# Side-chain substitutions in a nanobody against a RidA family protein

A leucine near the start of a short helix lies at the center of the site examined here, on a RidA family protein from Alphaproteobacteria. A loop rich in serine and threonine leads into the helix, and an arginine follows one turn after the leucine. The binder is a nanobody of 119 residues. All structures are models, and each gain, loss or retention of binding is computed rather than measured.

Target sequence: MKNTAQMRAVNPADINIPNISQAVLVESGKLLFLSGHVPLREDGSIAGPSLEDQLEQAFLNLKATLHAADADFSNVARMTIYIRNLSTTDLAIIRAVRDRHIHHRRPPASALIGVAELYNPDVRVEIDAIAAIA

Starting nanobody sequence: QVQLVESGGGLVQAGGSLRLSCAASGYTSIIYQMGWYRQAPGKERELVAGISLGDGLTYYADSVKGRFTISRDNAKNTVYLQMNSLKPEDTAVYYCAAFFVGFGFLEYWGQGTQVTVSS

Here is the predicted structure of the unmutated complex.
């Protein structure tokens, strides 16, 4: 039994968005606040240039941070994805990559936000999260 | 029930043109973006072109830039894909997709229309 923090999804009646909770209530445990993660590889290079590669690398970097706290994506209560130039971005690829990484039985509360710039012009995506752990 | 209906596919010789249409209906939320995707046999589905309905900005896969044009009829919630200078590698099933804003991120897909470009 990995997760002793108690969390549950809270949704308004008749709201059922695949792989998104409208809220997640953390009922017990400790909060872990994750920094924004960008698609840097271990050697410091930026993944890509495709958006899919950058999304995958950013999720892998989040996974590494979660593992450093003995956690995984089942512990994530909230996630925010920041996308540079969202209005001209392939939205289907964002959902596809996210859905490969998130916990499906109790998905995180989620936001998808378009931004004008991220810290480096070659970076198209940044992801932060809040998790709950024992 | 949201419905996306594609039309305009068919068989065409290389160098020719086709115009695809996609009509959206049965929705109560705001469409954020519509787009065309294609899938050739044995390949993953890929973006061809998209249009953001709020600001009207368009975007294209590199392989179709300068040859394809996406446009919208605001009165009918219909998007079009004008495909010029068609090549055999454009042969695929073309899907319309619509992305909605509401209580989260929702997407709907049409059934697809076949485009075949003969050499």

Residues are numbered sequentially along each chain, not by an antibody scheme. In the starting model, the central leucine, target Leu91, is surrounded by nanobody Tyr32 and Gln33 from CDR1 and Phe99 and Phe105 from CDR3. CDR2 lies along target Ser87 to Thr89, while framework residues cover target Asp90 and Ala92. CDR3 also reaches target Arg95 and a separate loop region bearing Ile15, Ile17 and Gln22.

Each step makes one substitution in the nanobody and compares the result with the incumbent, the best design up to that point.

## Step 1: L57D

L57D, in CDR2, is computed to be unfavorable. Nanobody Leu57 rests against target Thr88. The aspartate still touches Thr88 and adds a hydrogen bond to target Ser87, but nanobody Asp55 loses its own bond to that serine. One polar contact thus replaces another, while a nonpolar side chain is given up and two carboxylates are placed close together, which may account for the cost. The starting design remains the incumbent.

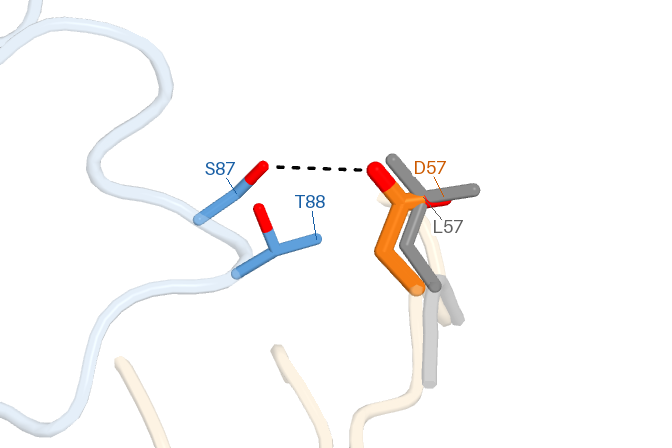
L57D beside target Ser87 and Thr88, with the old side chain in gray, the new one in orange and target residues in blue. In every panel, a dashed line is a polar contact in that particular model; the discussion ignores those that don't recur across predictions.

## Step 2: F99L

With F99L, in CDR3, computed binding goes down sharply. Nanobody Phe99 lies against target Leu91 and Ala92, whereas the leucine variant cannot be placed on the target with confidence. Leucine is also hydrophobic, so the result suggests that the size or flat shape of the ring matters here. Phe99 is kept.

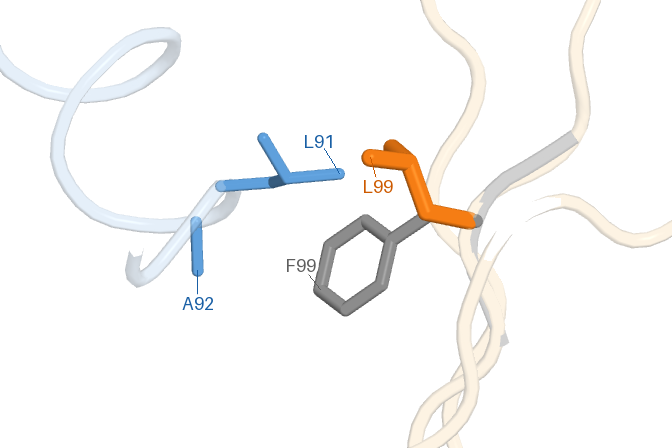
F99L near target Leu91 and Ala92, with the variant superimposed on the earlier design's pose.

## Step 3: F99R

F99R makes the nanobody much less likely to bind, by the model. Again no reliable pose emerges, so there are no new contacts to interpret. Arginine is long and positively charged, and is plausibly a poor replacement for a ring that covers the nonpolar side chains of target Leu91 and Ala92. The incumbent is unchanged.

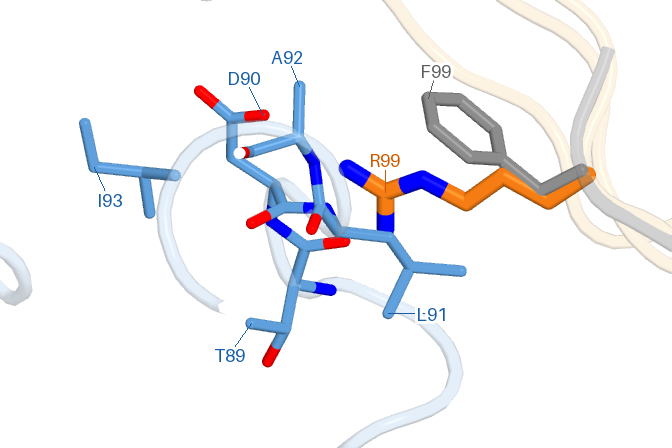
F99R with target Thr89 through Ile93, the variant overlaid on the pose of the earlier design.

## Step 4: S52T

The S52T variant, altered in CDR2, is expected to be a weaker binder. Nanobody Ser52 sits against target Ser87, but with threonine the model settles on no dependable arrangement of the complex. Threonine keeps the hydroxyl and adds only a methyl group, and the contacts do not reveal why that should hurt in this design. Ser52 stays.

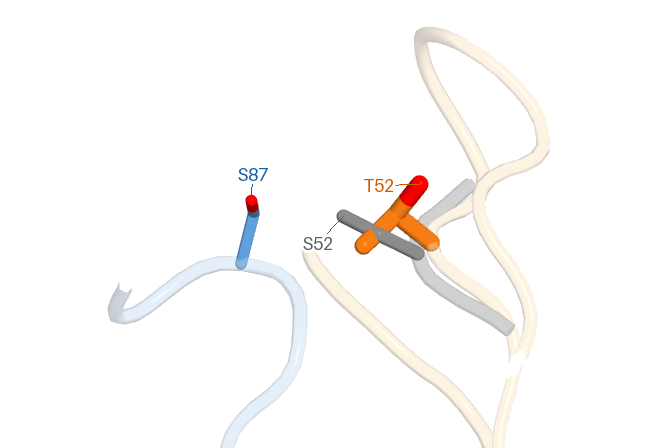
S52T next to target Ser87.

## Step 5: E107D

E107D, in CDR3, leaves computed binding essentially unchanged. Nanobody Glu107 lies against target Arg95 and forms a salt bridge with it, and the shorter aspartate does both as well. The long, flexible arginine can presumably meet a carboxylate at either distance. With no advantage to the substitution, Glu107 is retained.

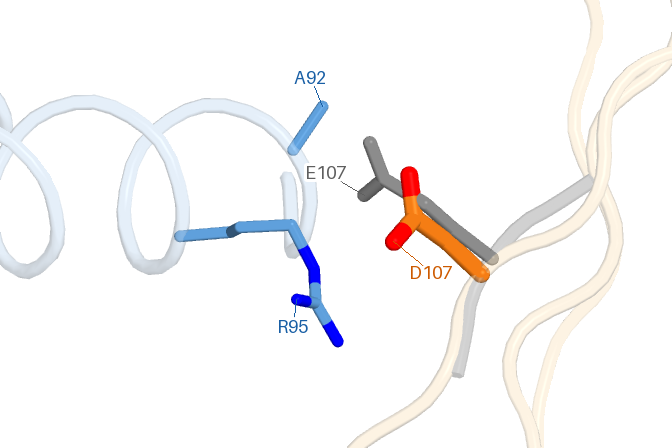
E107D with target Ala92 and Arg95.

## Step 6: F105W

F105W, also in CDR3, is computed to be neutral. Nanobody Phe105 contacts the side chains of target Leu91 and Arg95. Tryptophan instead reaches target Ile20, Arg98, Ser110, Ala111 and Leu112, and its backbone makes a hydrogen bond to Arg95. It leaves Leu91, however, and nanobody Phe103 loses touch with target Ile17. The gains and losses appear to cancel, showing that a wider spread of contacts need not improve a prediction. The starting design is still the incumbent.

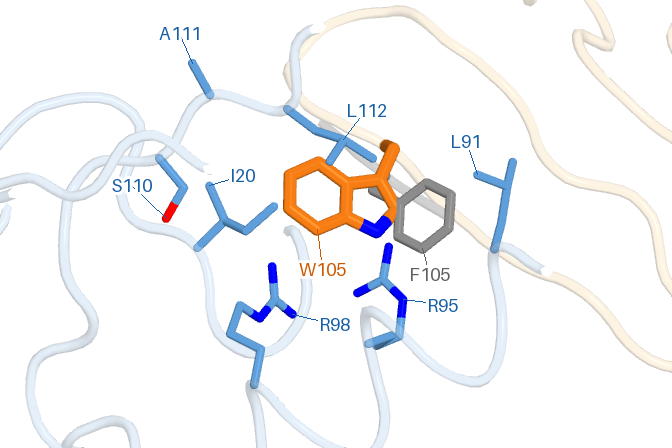
F105W among target Ile20, Leu91, Arg95, Arg98, Ser110, Ala111 and Leu112.

## Step 7: L106A

With L106A, in CDR3, computed binding goes up. Both leucine and alanine touch target Ile17, so the smaller side chain preserves the local contact. The gains lie elsewhere: nanobody Phe105 now also meets target Ile94, and nanobody Ser52 forms a hydrogen bond to the backbone of target Ser87. Removing bulk may let CDR3, and the nanobody as a whole, seat more closely. L106A is carried forward in the new incumbent.

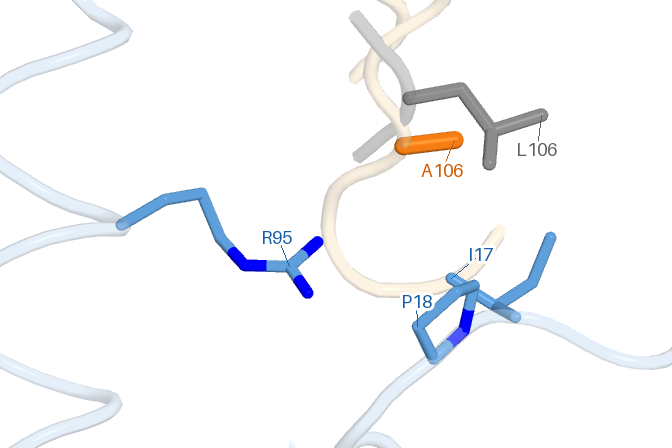
L106A with target Ile17, Pro18 and Arg95.

## Step 8: S52T

In the L106A background, S52T has no appreciable effect on computed binding. Threonine reproduces both the contact of serine with target Ser87 and the hydrogen bond to its backbone, although nanobody Asp55 loses its bond to Ser87. The contrast with step 4 suggests that the design carrying Ala106 is better able to accommodate the extra methyl group. The substitution is not adopted.

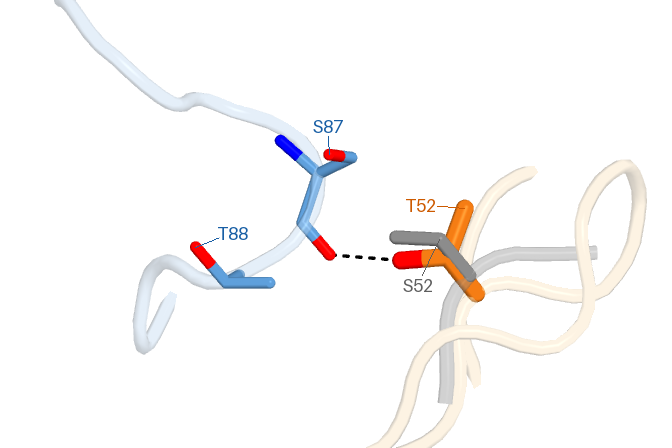
S52T alongside target Ser87 and Thr88.

## Step 9: G102A

G102A, in CDR3, is computed to be favorable. Neither the glycine nor the alanine makes a persistent contact with the target, so direct interactions do not explain the gain. Alanine permits fewer backbone conformations than glycine, and it may steady the loop that presents nanobody Phe103 and Phe105. The incumbent becomes G102A/L106A.

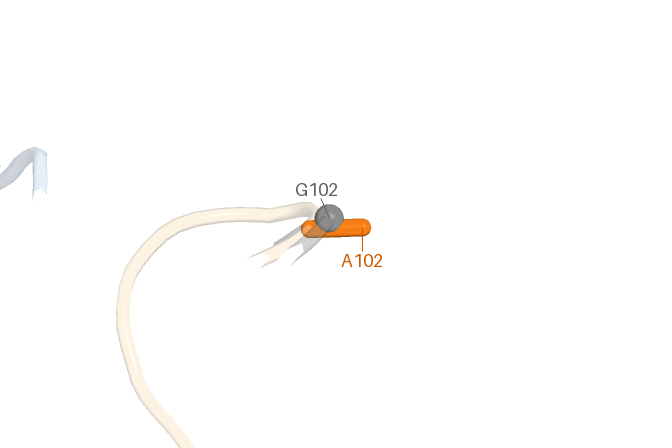
G102A, with no target residue near enough to be shown.

## Step 10: S52T

Made in G102A/L106A, S52T is about as likely to bind as the incumbent, by the model. Either residue lies against target Ser87 and bonds to its backbone, and this time no contact is lost elsewhere. The shared hydroxyl seems sufficient in this background, with the methyl adding nothing. Serine is retained.

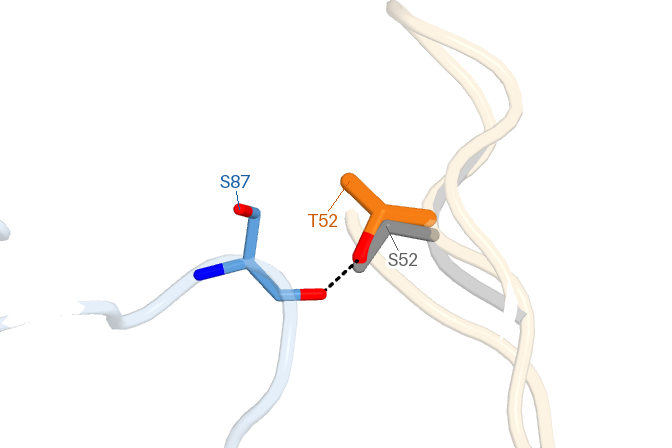
S52T and the adjacent target Ser87.

## Step 11: L53I

L53I, in CDR2, is computed to make little difference. Neither side chain engages the target consistently. Exchanging one hydrophobic isomer for another at such a position leaves little for the interface to register, and the incumbent keeps Leu53.

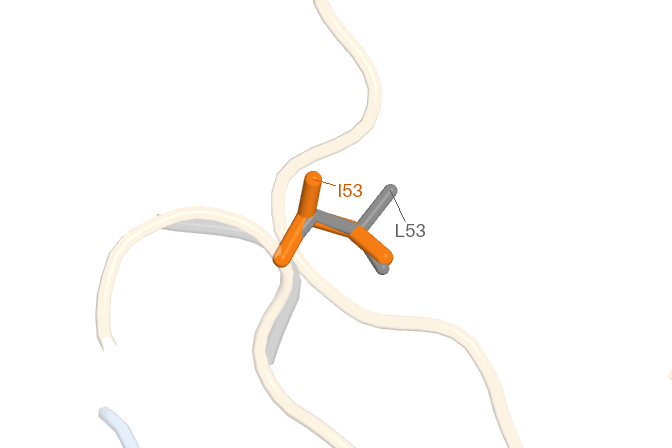
L53I, which has no target residue within drawing range.

## Step 12: F103I

F103I, in CDR3, is expected to give a weaker binder. In the incumbent, nanobody Phe103 rests on target Ile15 and its backbone forms a hydrogen bond with target Gln22. Isoleucine keeps that bond but contacts target Ile17 in place of Ile15. The loss therefore probably comes from the side chain, with the shorter, branched residue covering this hydrophobic loop less well than the ring does. Phe103 stays.

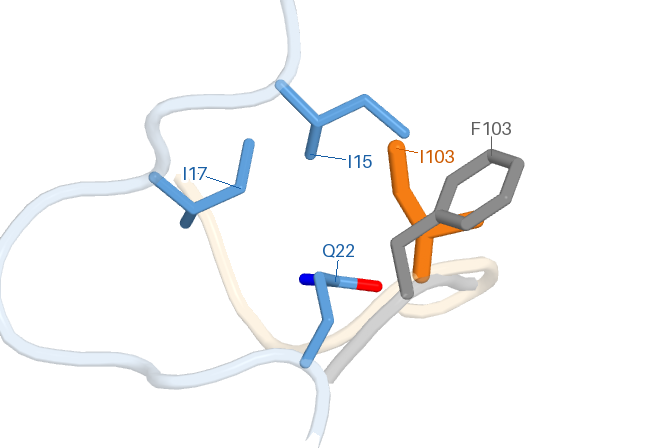
F103I with target Ile15, Ile17 and Gln22.

## Step 13: L57F

L57F, in CDR2, is computed to be strongly unfavorable. Phenylalanine touches target Thr88 just as leucine does, so the contacts leave the size of the drop unexplained. Taken with L57D, the result suggests that the position suits a medium-sized aliphatic side chain better than either a charge or a rigid ring. The incumbent stands.

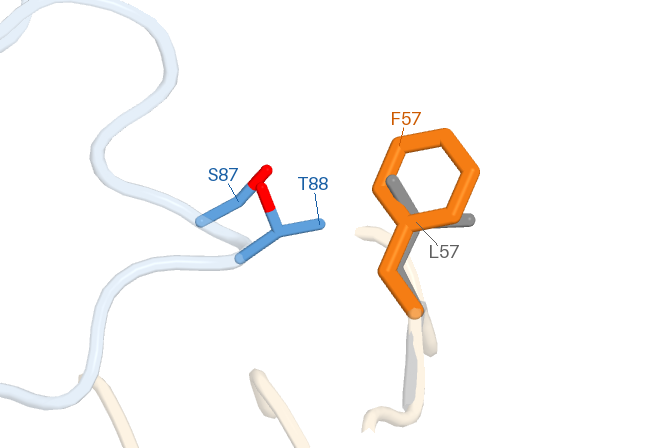
L57F near target Ser87 and Thr88.

## Step 14: F105W

When F105W is made in G102A/L106A, computed binding goes down. In this incumbent, nanobody Phe105 contacts target Leu91, Ile94, Arg95 and Leu112, and already has the backbone hydrogen bond to Arg95. Tryptophan keeps most of these and adds target Ile20 and Arg98, but it again leaves Leu91, and nanobody Val101 loses its contact with target Leu112. Phenylalanine is better seated here than in step 6, so the larger ring probably has less to add and more to disturb. Phe105 is kept.

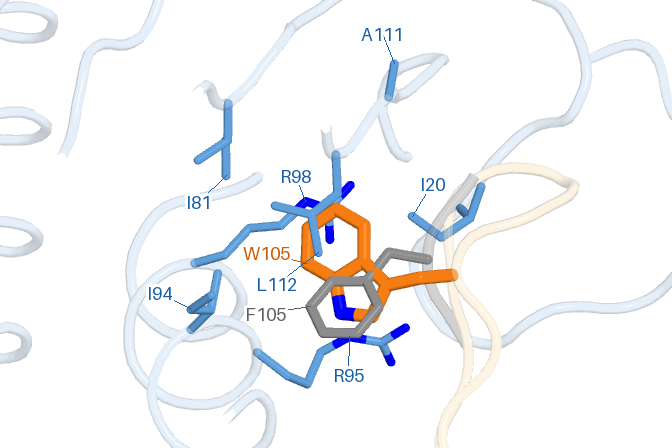
F105W amid target Ile20, Ile81, Ile94, Arg95, Arg98, Ala111 and Leu112.

## Step 15: F99L

F99L in the current incumbent is far less likely to bind, by the model. As in step 2, replacing the ring that covers target Leu91 and Ala92 leaves no trustworthy pose. The two adopted CDR3 substitutions do not compensate, which supports the view that nanobody Phe99 anchors the complex. It remains in place.

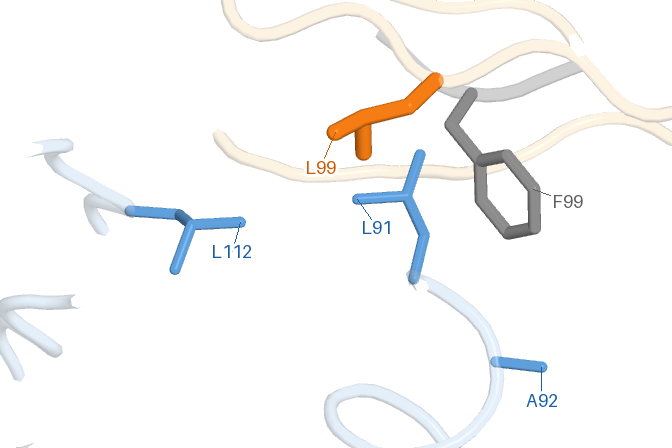
F99L with target Leu91, Ala92 and Leu112.

## Step 16: D55E

With D55E, in CDR2, computed binding holds roughly steady. Nanobody Asp55 forms a hydrogen bond with target Ser87, while the longer glutamate finds no lasting partner. The bond from nanobody Ser52 to the Ser87 backbone also disappears, as does the contact of nanobody Val101 with target Leu112. These interactions may individually contribute little, as is common for hydrogen bonds exposed to water. Asp55 is retained.

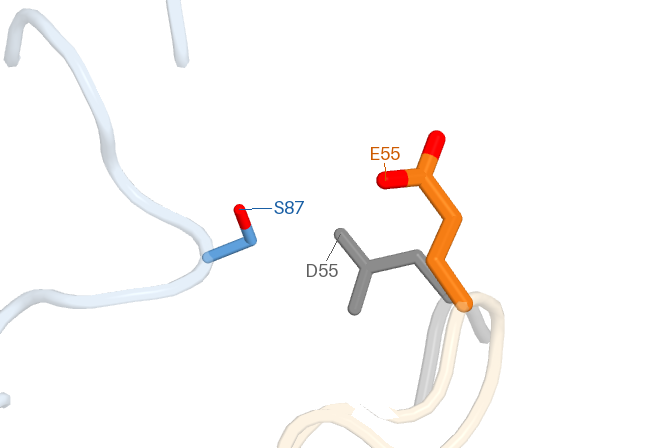
D55E beside target Ser87.

## Step 17: Y59E

The Y59E variant, altered in CDR2, is expected to be a much weaker binder. Nanobody Tyr59 lies across target Thr88 and Thr89 and makes a hydrogen bond to the Thr89 backbone. Glutamate keeps only the contact with Thr88. The likely cause is the loss of both the ring surface and the bond, perhaps compounded by a negative charge near target Asp90. Tyr59 stays.

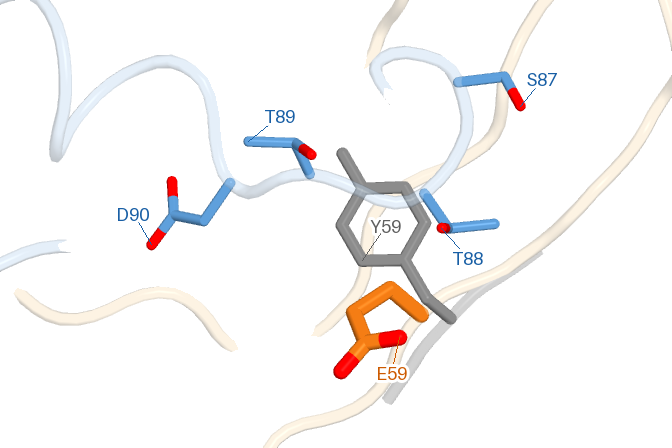
Y59E along target Ser87, Thr88, Thr89 and Asp90.

## Step 18: A106S

A106S, in CDR3, lowers computed binding substantially. Nanobody Ala106 sits against target Ile17, which serine only grazes. Nanobody Val101 also separates from target Leu112, and nanobody Phe105 from target Ile94. A hydroxyl is probably ill suited to this hydrophobic neighborhood. Since alanine fares better than both leucine and serine, the position appears to need a residue that is nonpolar as well as small. Ala106 is kept.

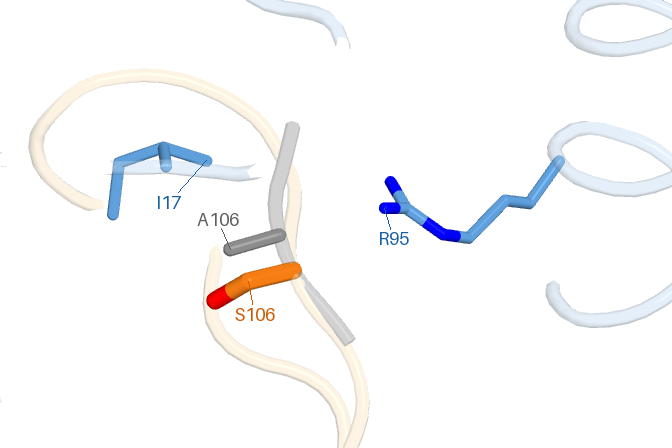
A106S with target Ile17 and Arg95.

## The resulting design

The best design overall is G102A/L106A. It is much more likely to bind than the starting nanobody, by the model, although confidence in its predicted interface is only moderate.

Final nanobody sequence: QVQLVESGGGLVQAGGSLRLSCAASGYTSIIYQMGWYRQAPGKERELVAGISLGDGLTYYADSVKGRFTISRDNAKNTVYLQMNSLKPEDTAVYYCAAFFVAFGFAEYWGQGTQVTVSS

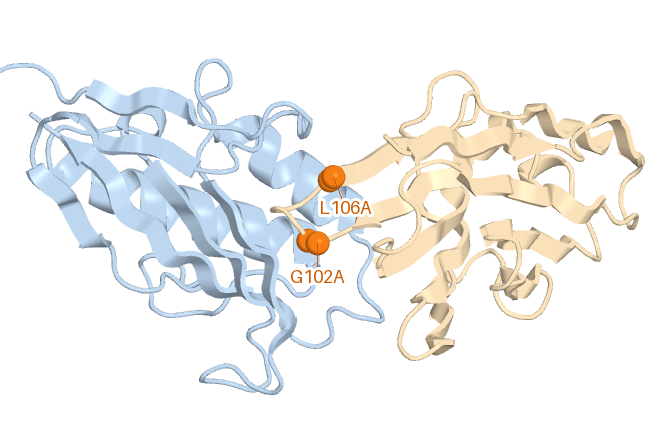
The whole final complex, with the target in pale blue, the nanobody in pale orange and the side chains that differ from the start as orange spheres.

## What the predictions favor at this site

The predictions favor aromatic cover for the target's hydrophobic surface. The clearest case is nanobody Phe99 over target Leu91 and Ala92. Nanobody Phe105 is preferred for spanning target Leu91, Ile94, Arg95 and Leu112, and nanobody Phe103 for target Ile15. Around these rings, the model favors alanine at nanobody position 106, facing target Ile17, and alanine over glycine at position 102, possibly for loop stability.

Along the target loop from Ser87 to Thr89, the favored partners are nanobody Tyr59, which offers both a ring and a hydrogen bond, and nanobody Leu57 against Thr88. Nanobody Tyr32, Gln33, Tyr37, Leu47 and Trp109 contact this loop and the helix in both the starting and final models, but their contributions are untested. Conservative substitutions are tolerated at nanobody positions 53, 55 and 107, and at 52 once Ala106 is present.

The substitutions to avoid, on these predictions, are leucine or arginine at nanobody position 99, glutamate at 59, aspartate or phenylalanine at 57, isoleucine at 103, serine or a return to leucine at 106, and tryptophan at 105 in the improved CDR3.